Researcher: The target is small nuclear ribonucleoprotein Sm D2.

Target sequence: MSLLNKPKSEMTPEELQKREEEEFNTGPLSVLTQSVKNNTQVLINCRNNKKLLGRVKAFDRHCNMVLENVKEMWTEVPKSGKGKKKSKPVNKDRYISKMFLRGDSVIVVLRNPLIAGK

Starting minibinder sequence: SEEEEFLIPFARNMLEDLDEMLERAKMVGRVTEVLKDKFEGFADVVKEVDSEELKREVRRLAREIERIQQ

Modeller: All structures and outcomes here are computed predictions of the binding interface, not measurements.

Researcher: What does D17Y do in the binder's first helix?

Modeller: Predicted binding is essentially unchanged. Binder Asp17 forms a salt bridge with target Arg61. Tyrosine gives that up but still lies against Arg61, reaches target Phe24 and hydrogen-bonds to target Glu23. The exchange appears even, so the starting sequence remains the best design so far.

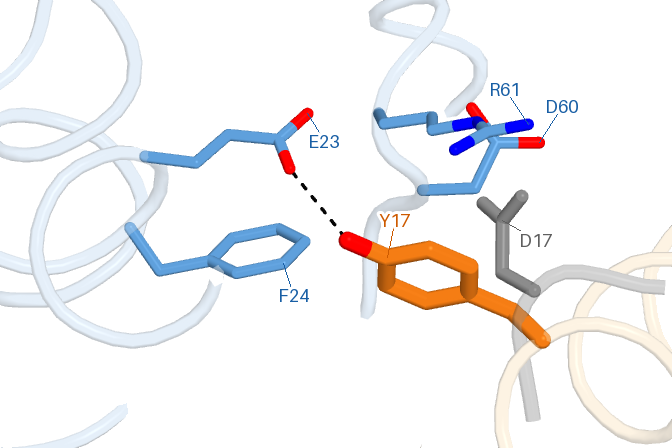
D17Y near target Glu23, Phe24 and Arg61, with the old side chain gray, the new one orange and target residues blue. Dashes in these pictures mark polar contacts in a single prediction; the text goes by what most predictions agree on, which may be fewer bonds.

Researcher: And V34A, in the second helix?

Modeller: Predicted affinity decreases, so valine stays. Binder Val34 rests against target Glu21 and Phe24, whereas alanine reaches only Phe24. The smaller side chain probably leaves this patch underfilled.

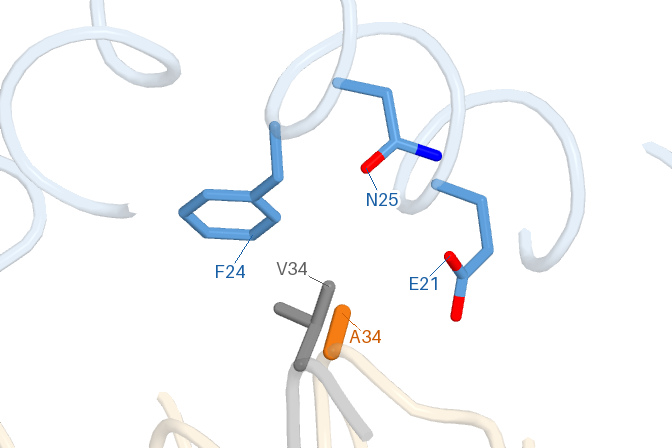
V34A beside target Glu21, Phe24 and Asn25.

Researcher: What about M14I with D17K, both in the first helix?

Modeller: The pair scores about level with the start and is not kept. Binder position 14 shifts from target Ala58 to Phe59. Lys17 trades the salt bridge with target Arg61 for one with Glu23 and touches target Phe24, which binder Met21 lets go. Either charge at position 17 can thus find a partner.

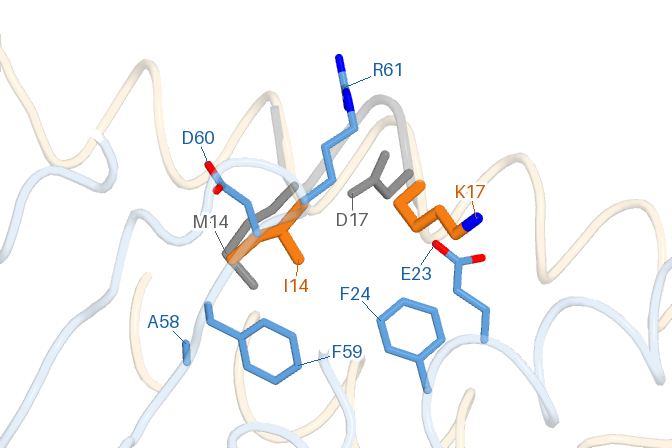
M14I and D17K among target Glu23, Phe24, Ala58, Phe59 and Arg61.

Researcher: How does V45I fare in the second helix?

Modeller: It makes little difference to predicted binding and is set aside. Binder Val45 only grazes target Ala58 and Val66, while the larger isoleucine settles against both and Lys57. Binder Phe6 and Leu7 lose contact with target Arg102 and Phe100, respectively, which may offset that gain.

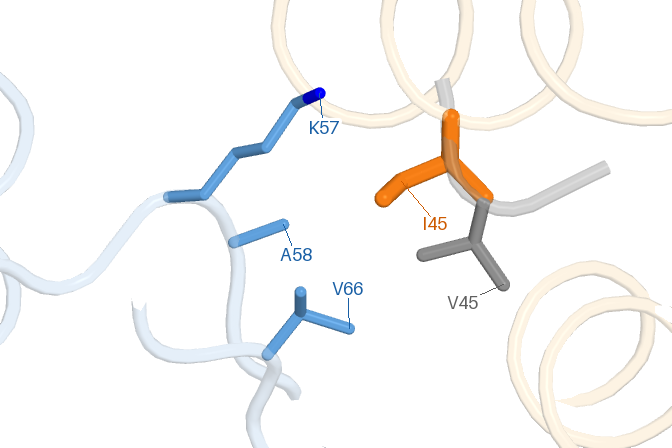
V45I facing target Lys57, Ala58 and Val66.

Researcher: What happens with A25V in the first helix and R30Y in the connecting loop?

Modeller: Together they are predicted to destabilize the complex, and both are dropped. Binder position 25 just brushes target Gln17 either way. Tyr30 keeps the backbone hydrogen bond to Gln17 but loses arginine's other hydrogen bond to it and the salt bridge with target Glu21. Those losses are the likely cause, though neither mutation is tested alone.

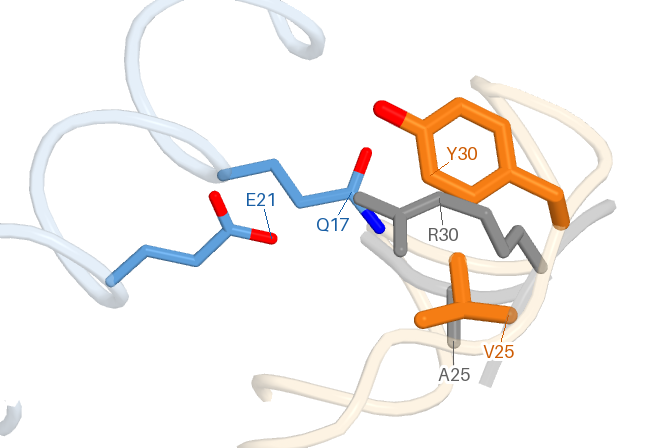
A25V and R30Y near target Gln17 and Glu21.

Researcher: What does D17T do?

Modeller: Predicted binding is improved, making this the best design so far. The small, neutral threonine replaces aspartate's salt bridge to target Arg61 with a hydrogen bond. The contacts alone do not explain why that is favored.

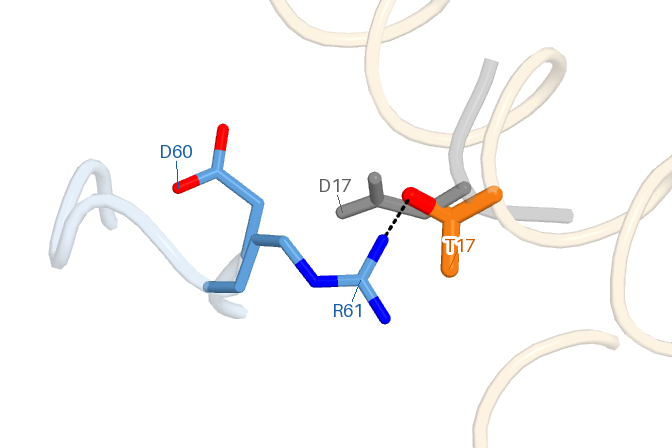
D17T beside target Asp60 and Arg61.

Researcher: And V28K, at the end of the first helix?

Modeller: It scores below the D17T design and is discarded. Binder Val28 nestles against target Pro13, Glu14 and Gln17. Lysine forms a salt bridge with Glu14 but leaves Pro13 and Gln17, and binder Thr32 loses target Glu21. The charge pair and some new contacts elsewhere apparently fail to compensate.

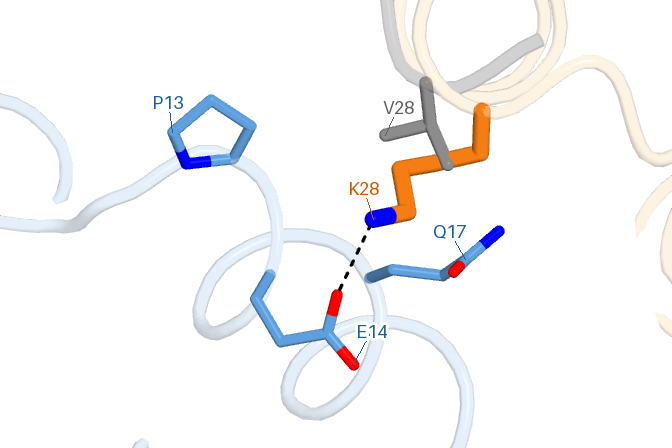
V28K near target Pro13, Glu14 and Gln17.

Researcher: What if V28K comes with F10W, in the first helix?

Modeller: Predicted binding is greatly reduced, and neither is kept. The binder can no longer be placed reliably. Its Phe10 normally sits among target Ala58, Phe59, Asp60, Asn64, Met65, Val66 and Phe100. Since V28K alone costs less, tryptophan may be too bulky for that site.

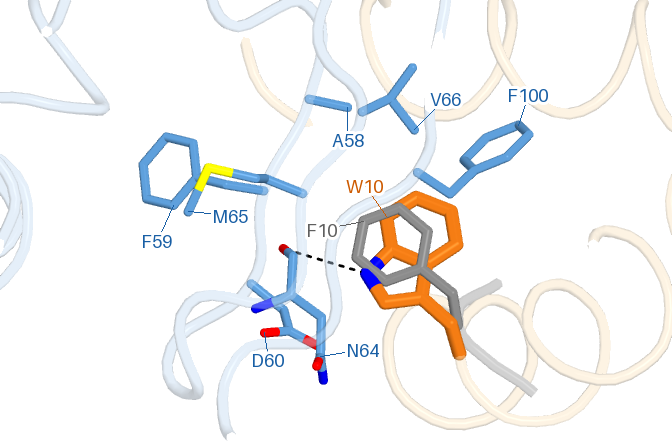
F10W with target Ala58, Phe59, Asn64, Val66 and Phe100.

Researcher: How about V28A with D37L, the latter in the second helix?

Modeller: Predicted affinity holds about steady, so the D17T design stands. Binder Ala28 retains only target Glu14, and Leu37 replaces a salt bridge to target Lys37 with simple packing. New contacts, including binder Met14 with target Ala58, may balance these losses.

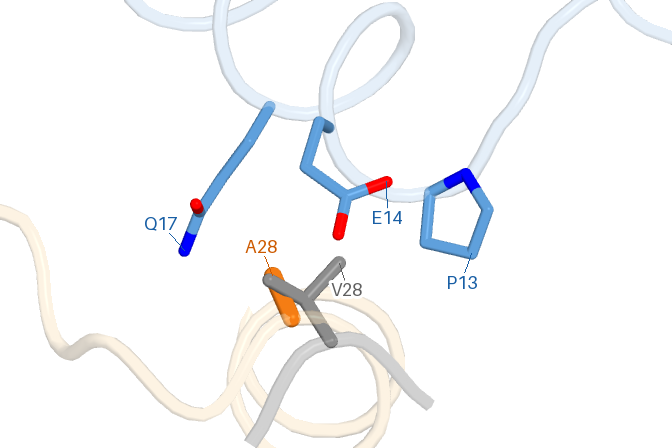
V28A beside target Pro13, Glu14 and Gln17.

Researcher: What does F10N do?

Modeller: Predicted affinity decreases sharply, so phenylalanine stays. No dependable binding arrangement emerges. A small polar amide probably cannot replace the ring's broad nonpolar contact around target Phe59, Val66 and Phe100.

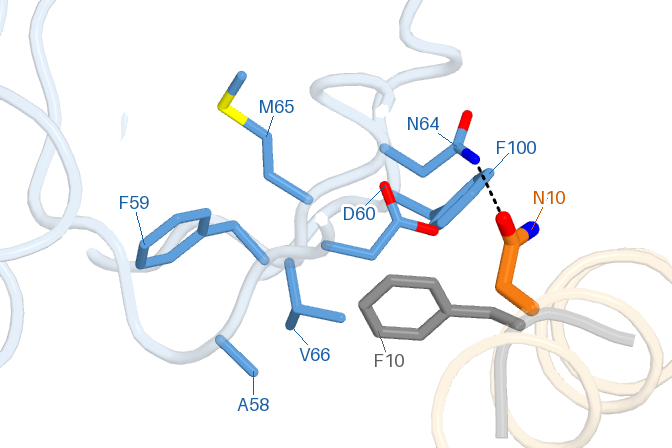
F10N with target Phe59, Asp60, Val66 and Phe100.

Researcher: And M14N, one helical turn along?

Modeller: This variant scores far below the best design so far and is dropped, with its position on the target uncertain. Binder Met14 only skims target Ala58 and Phe59 in the D17T design, so direct contacts explain little. Isoleucine is tolerated in the earlier pair, suggesting that a hydrophobic residue here supports the binder's fold or fit.

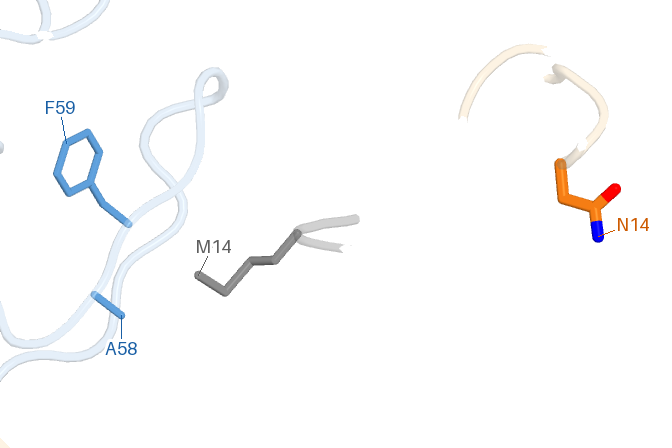
M14N laid onto the earlier design's pose, near target Ala58 and Phe59.

Researcher: What about R24W, also in the first helix?

Modeller: It is predicted to destabilize the complex severely, and arginine is retained. Binder Arg24 lies along target Leu16 and forms a salt bridge with target Glu20. The variant has no trustworthy placement, plausibly because a rigid, neutral ring offers neither arginine's flexibility nor its charge.

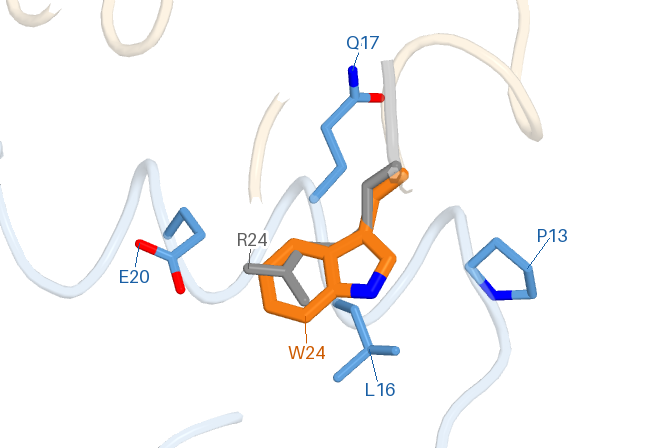
R24W near target Pro13, Leu16, Gln17 and Glu20.

Researcher: How does E3L fare, near the binder's N terminus?

Modeller: Predicted affinity increases, and E3L joins D17T in the best design so far. Binder Glu3 has no consistent partner, whereas leucine lies against the target strand at Lys98, Met99 and Phe100. Extending the nonpolar interface probably accounts for the gain.

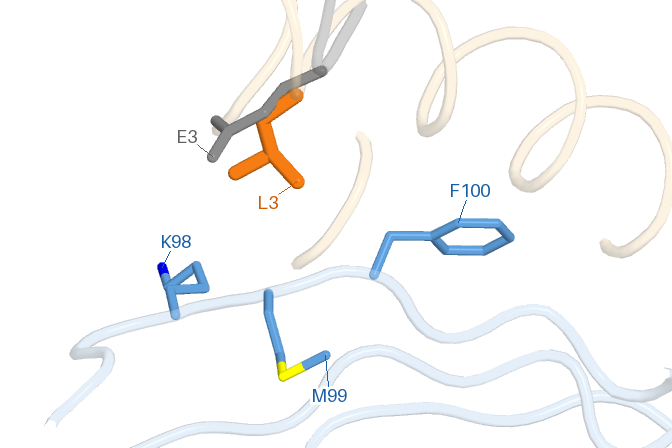
E3L beside target Lys98, Met99 and Phe100.

Researcher: What do K38R and D44Y do in the second helix?

Modeller: They are predicted to stabilize the complex, and both are carried forward. Binder Arg38 stays against target Phe24 and Phe59 but lacks lysine's hydrogen bond to the Phe59 backbone. Tyr44 keeps contact with target Lys57 and adds hydrogen bonds to Glu68 and Lys98. Elsewhere, binder Leu7 regains target Phe100, while binder Thr17 loses its hydrogen bond to target Arg61. Neither mutation can be credited alone.

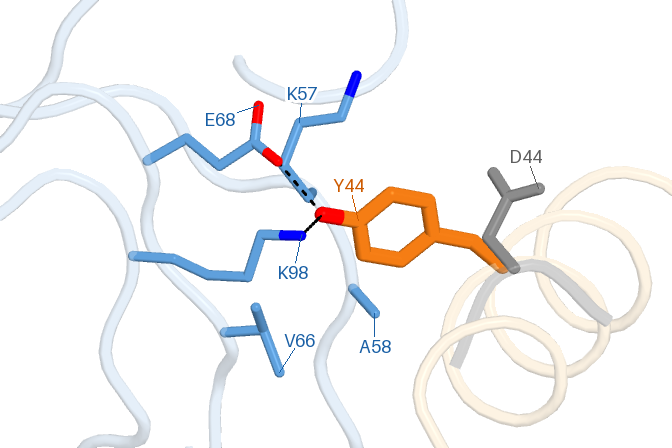
D44Y among target Lys57, Val66, Glu68 and Lys98.

Researcher: And R38W with E48Y, in the same helix?

Modeller: Predicted binding is strongly reduced, so both are rejected. Binder Trp38 adds contact with target Asp60, while Tyr48 touches target Lys98 without the former salt bridge. Binder Leu3 loses target Lys98 and Met99, and binder Arg24 loses its packing against target Glu20. The bulky rings may shift the binder, but their effects cannot be separated.

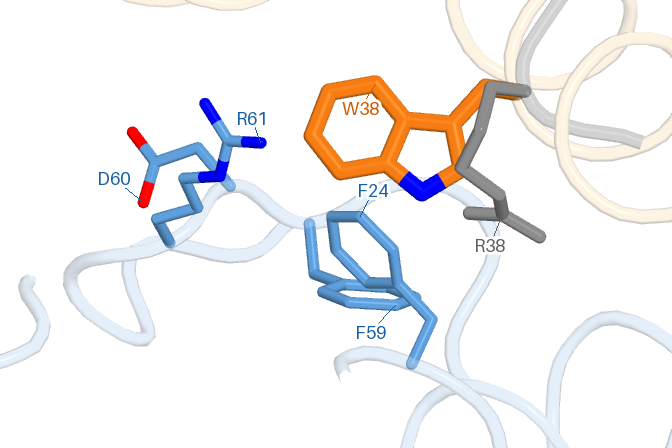
R38W near target Phe24, Phe59, Asp60 and Arg61.

Researcher: What does Y44K do?

Modeller: It scores about the same as the best design so far, which keeps tyrosine. Lysine still touches target Lys57 but loses the hydrogen bonds to Glu68 and Lys98, so these seem dispensable. Binder Arg38 now hydrogen-bonds to the target's Phe59 backbone and binder Glu48 pairs with target Lys57, perhaps compensating.

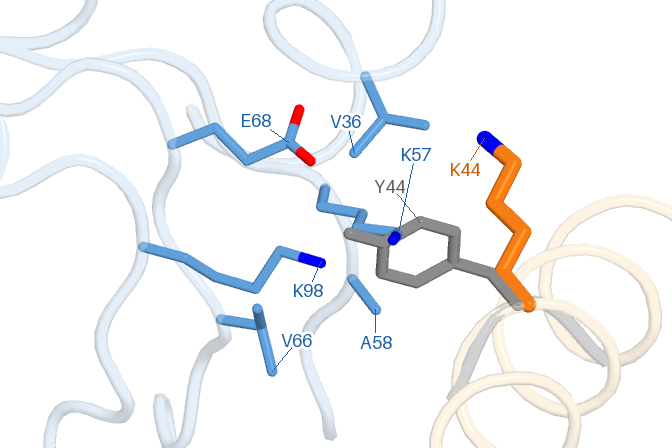
Y44K beside target Lys57, Glu68 and Lys98.

Researcher: How about L3W with E48D?

Modeller: Predicted binding is effectively unchanged, and neither is adopted. Binder Trp3 covers target Lys98, Met99 and Phe100 as leucine does, and the shorter Asp48 preserves the salt bridge to Lys98. Each appears to fill its predecessor's role.

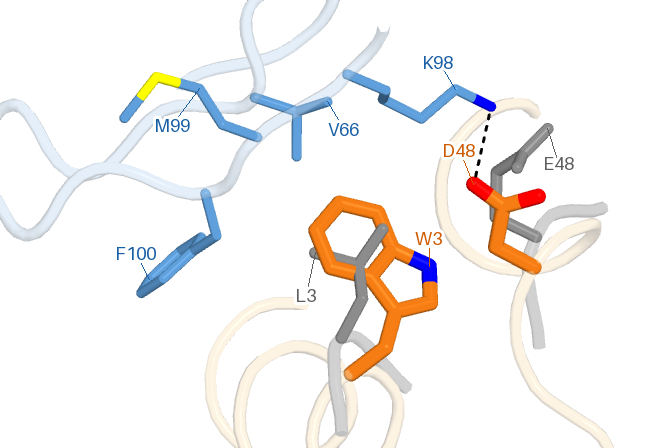
L3W and E48D near target Lys98, Met99 and Phe100.

Researcher: And F6Y, in the first helix?

Modeller: Predicted affinity hardly moves, so Phe6 stays. Either ring leans on target Phe100, and the added hydroxyl finds no new partner on the target.

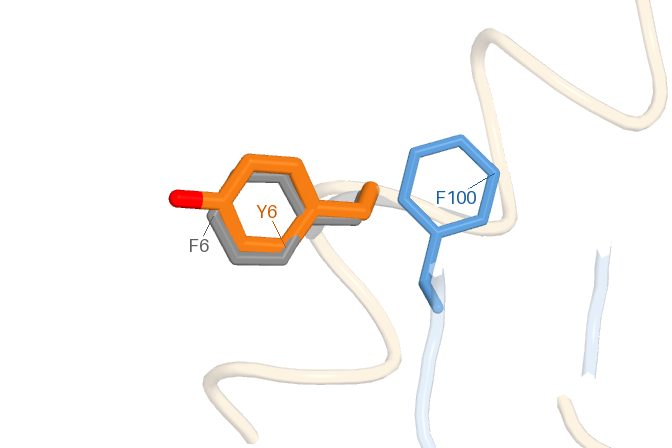
F6Y beside target Phe100.

Researcher: What happens with F10L and M27K, toward opposite ends of that helix?

Modeller: The variant scores level with the best design so far and is not kept. Binder Leu10 holds target Phe59, Asp60, Asn64 and Phe100 but loses Ala58, Met65 and Val66. Lys27 touches target Pro13 as methionine does. Binder Asn13 gains a hydrogen bond to target Asp60 and binder Met14 meets target Phe59, possibly making up for the smaller side chain.

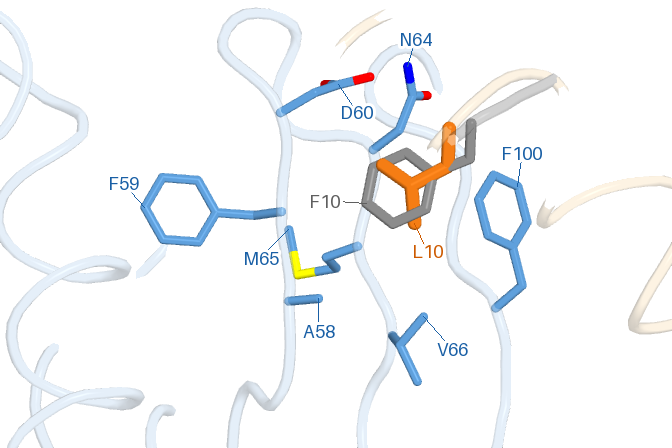
F10L among target Phe59, Asp60, Asn64 and Phe100.

Researcher: Which design is best overall?

Modeller: The one carrying E3L, D17T, K38R and D44Y. It scores far above the start, and its interface is predicted with confidence.

Final sequence: SELEEFLIPFARNMLETLDEMLERAKMVGRVTEVLKDRFEGFAYVVKEVDSEELKREVRRLAREIERIQQ

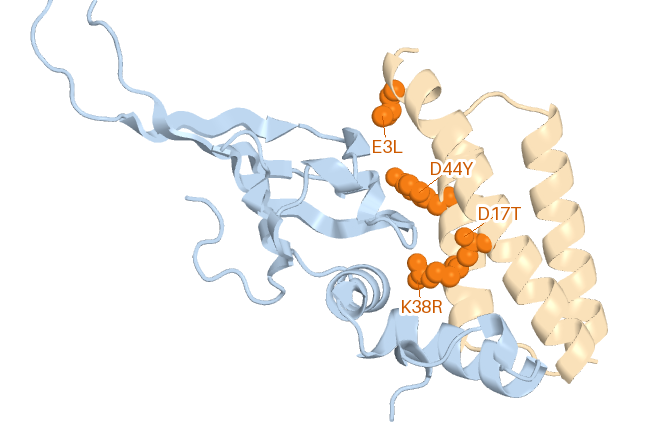
The final complex, with the target pale blue, the binder pale orange and side chains that differ from the start as orange spheres.

Researcher: What does this target want from a binder?

Modeller: The predictions favor a hydrophobic face against the target's strands. Binder Phe10 sits centrally, around target Phe59, Val66 and Phe100, while binder Leu3, Phe6 and Leu7 gather on Phe100. Position 10 suits phenylalanine or, in a paired variant, leucine. Position 3 benefits from a sizeable nonpolar side chain, and position 14 seems to need one despite little direct contact.

Along the target's helices, they favor binder Arg24 paired with target Glu20, binder Arg30 with target Gln17 and Glu21, and binder Val34 against target Glu21 and Phe24. Threonine fares best of the residues tried at binder position 17. In the second helix, lysine or arginine at 38 spans target Phe24 and Phe59, position 44 accepts tyrosine or lysine, and an acidic residue at 48 pairs with target Lys98.

The predictions disfavor asparagine at binder positions 10 or 14, tryptophan at 24, lysine at 28 and alanine at 34. On the less direct evidence of paired mutations, they also argue against tryptophan at 10 and aromatic rings in place of the charged residues at 30, 38 and 48.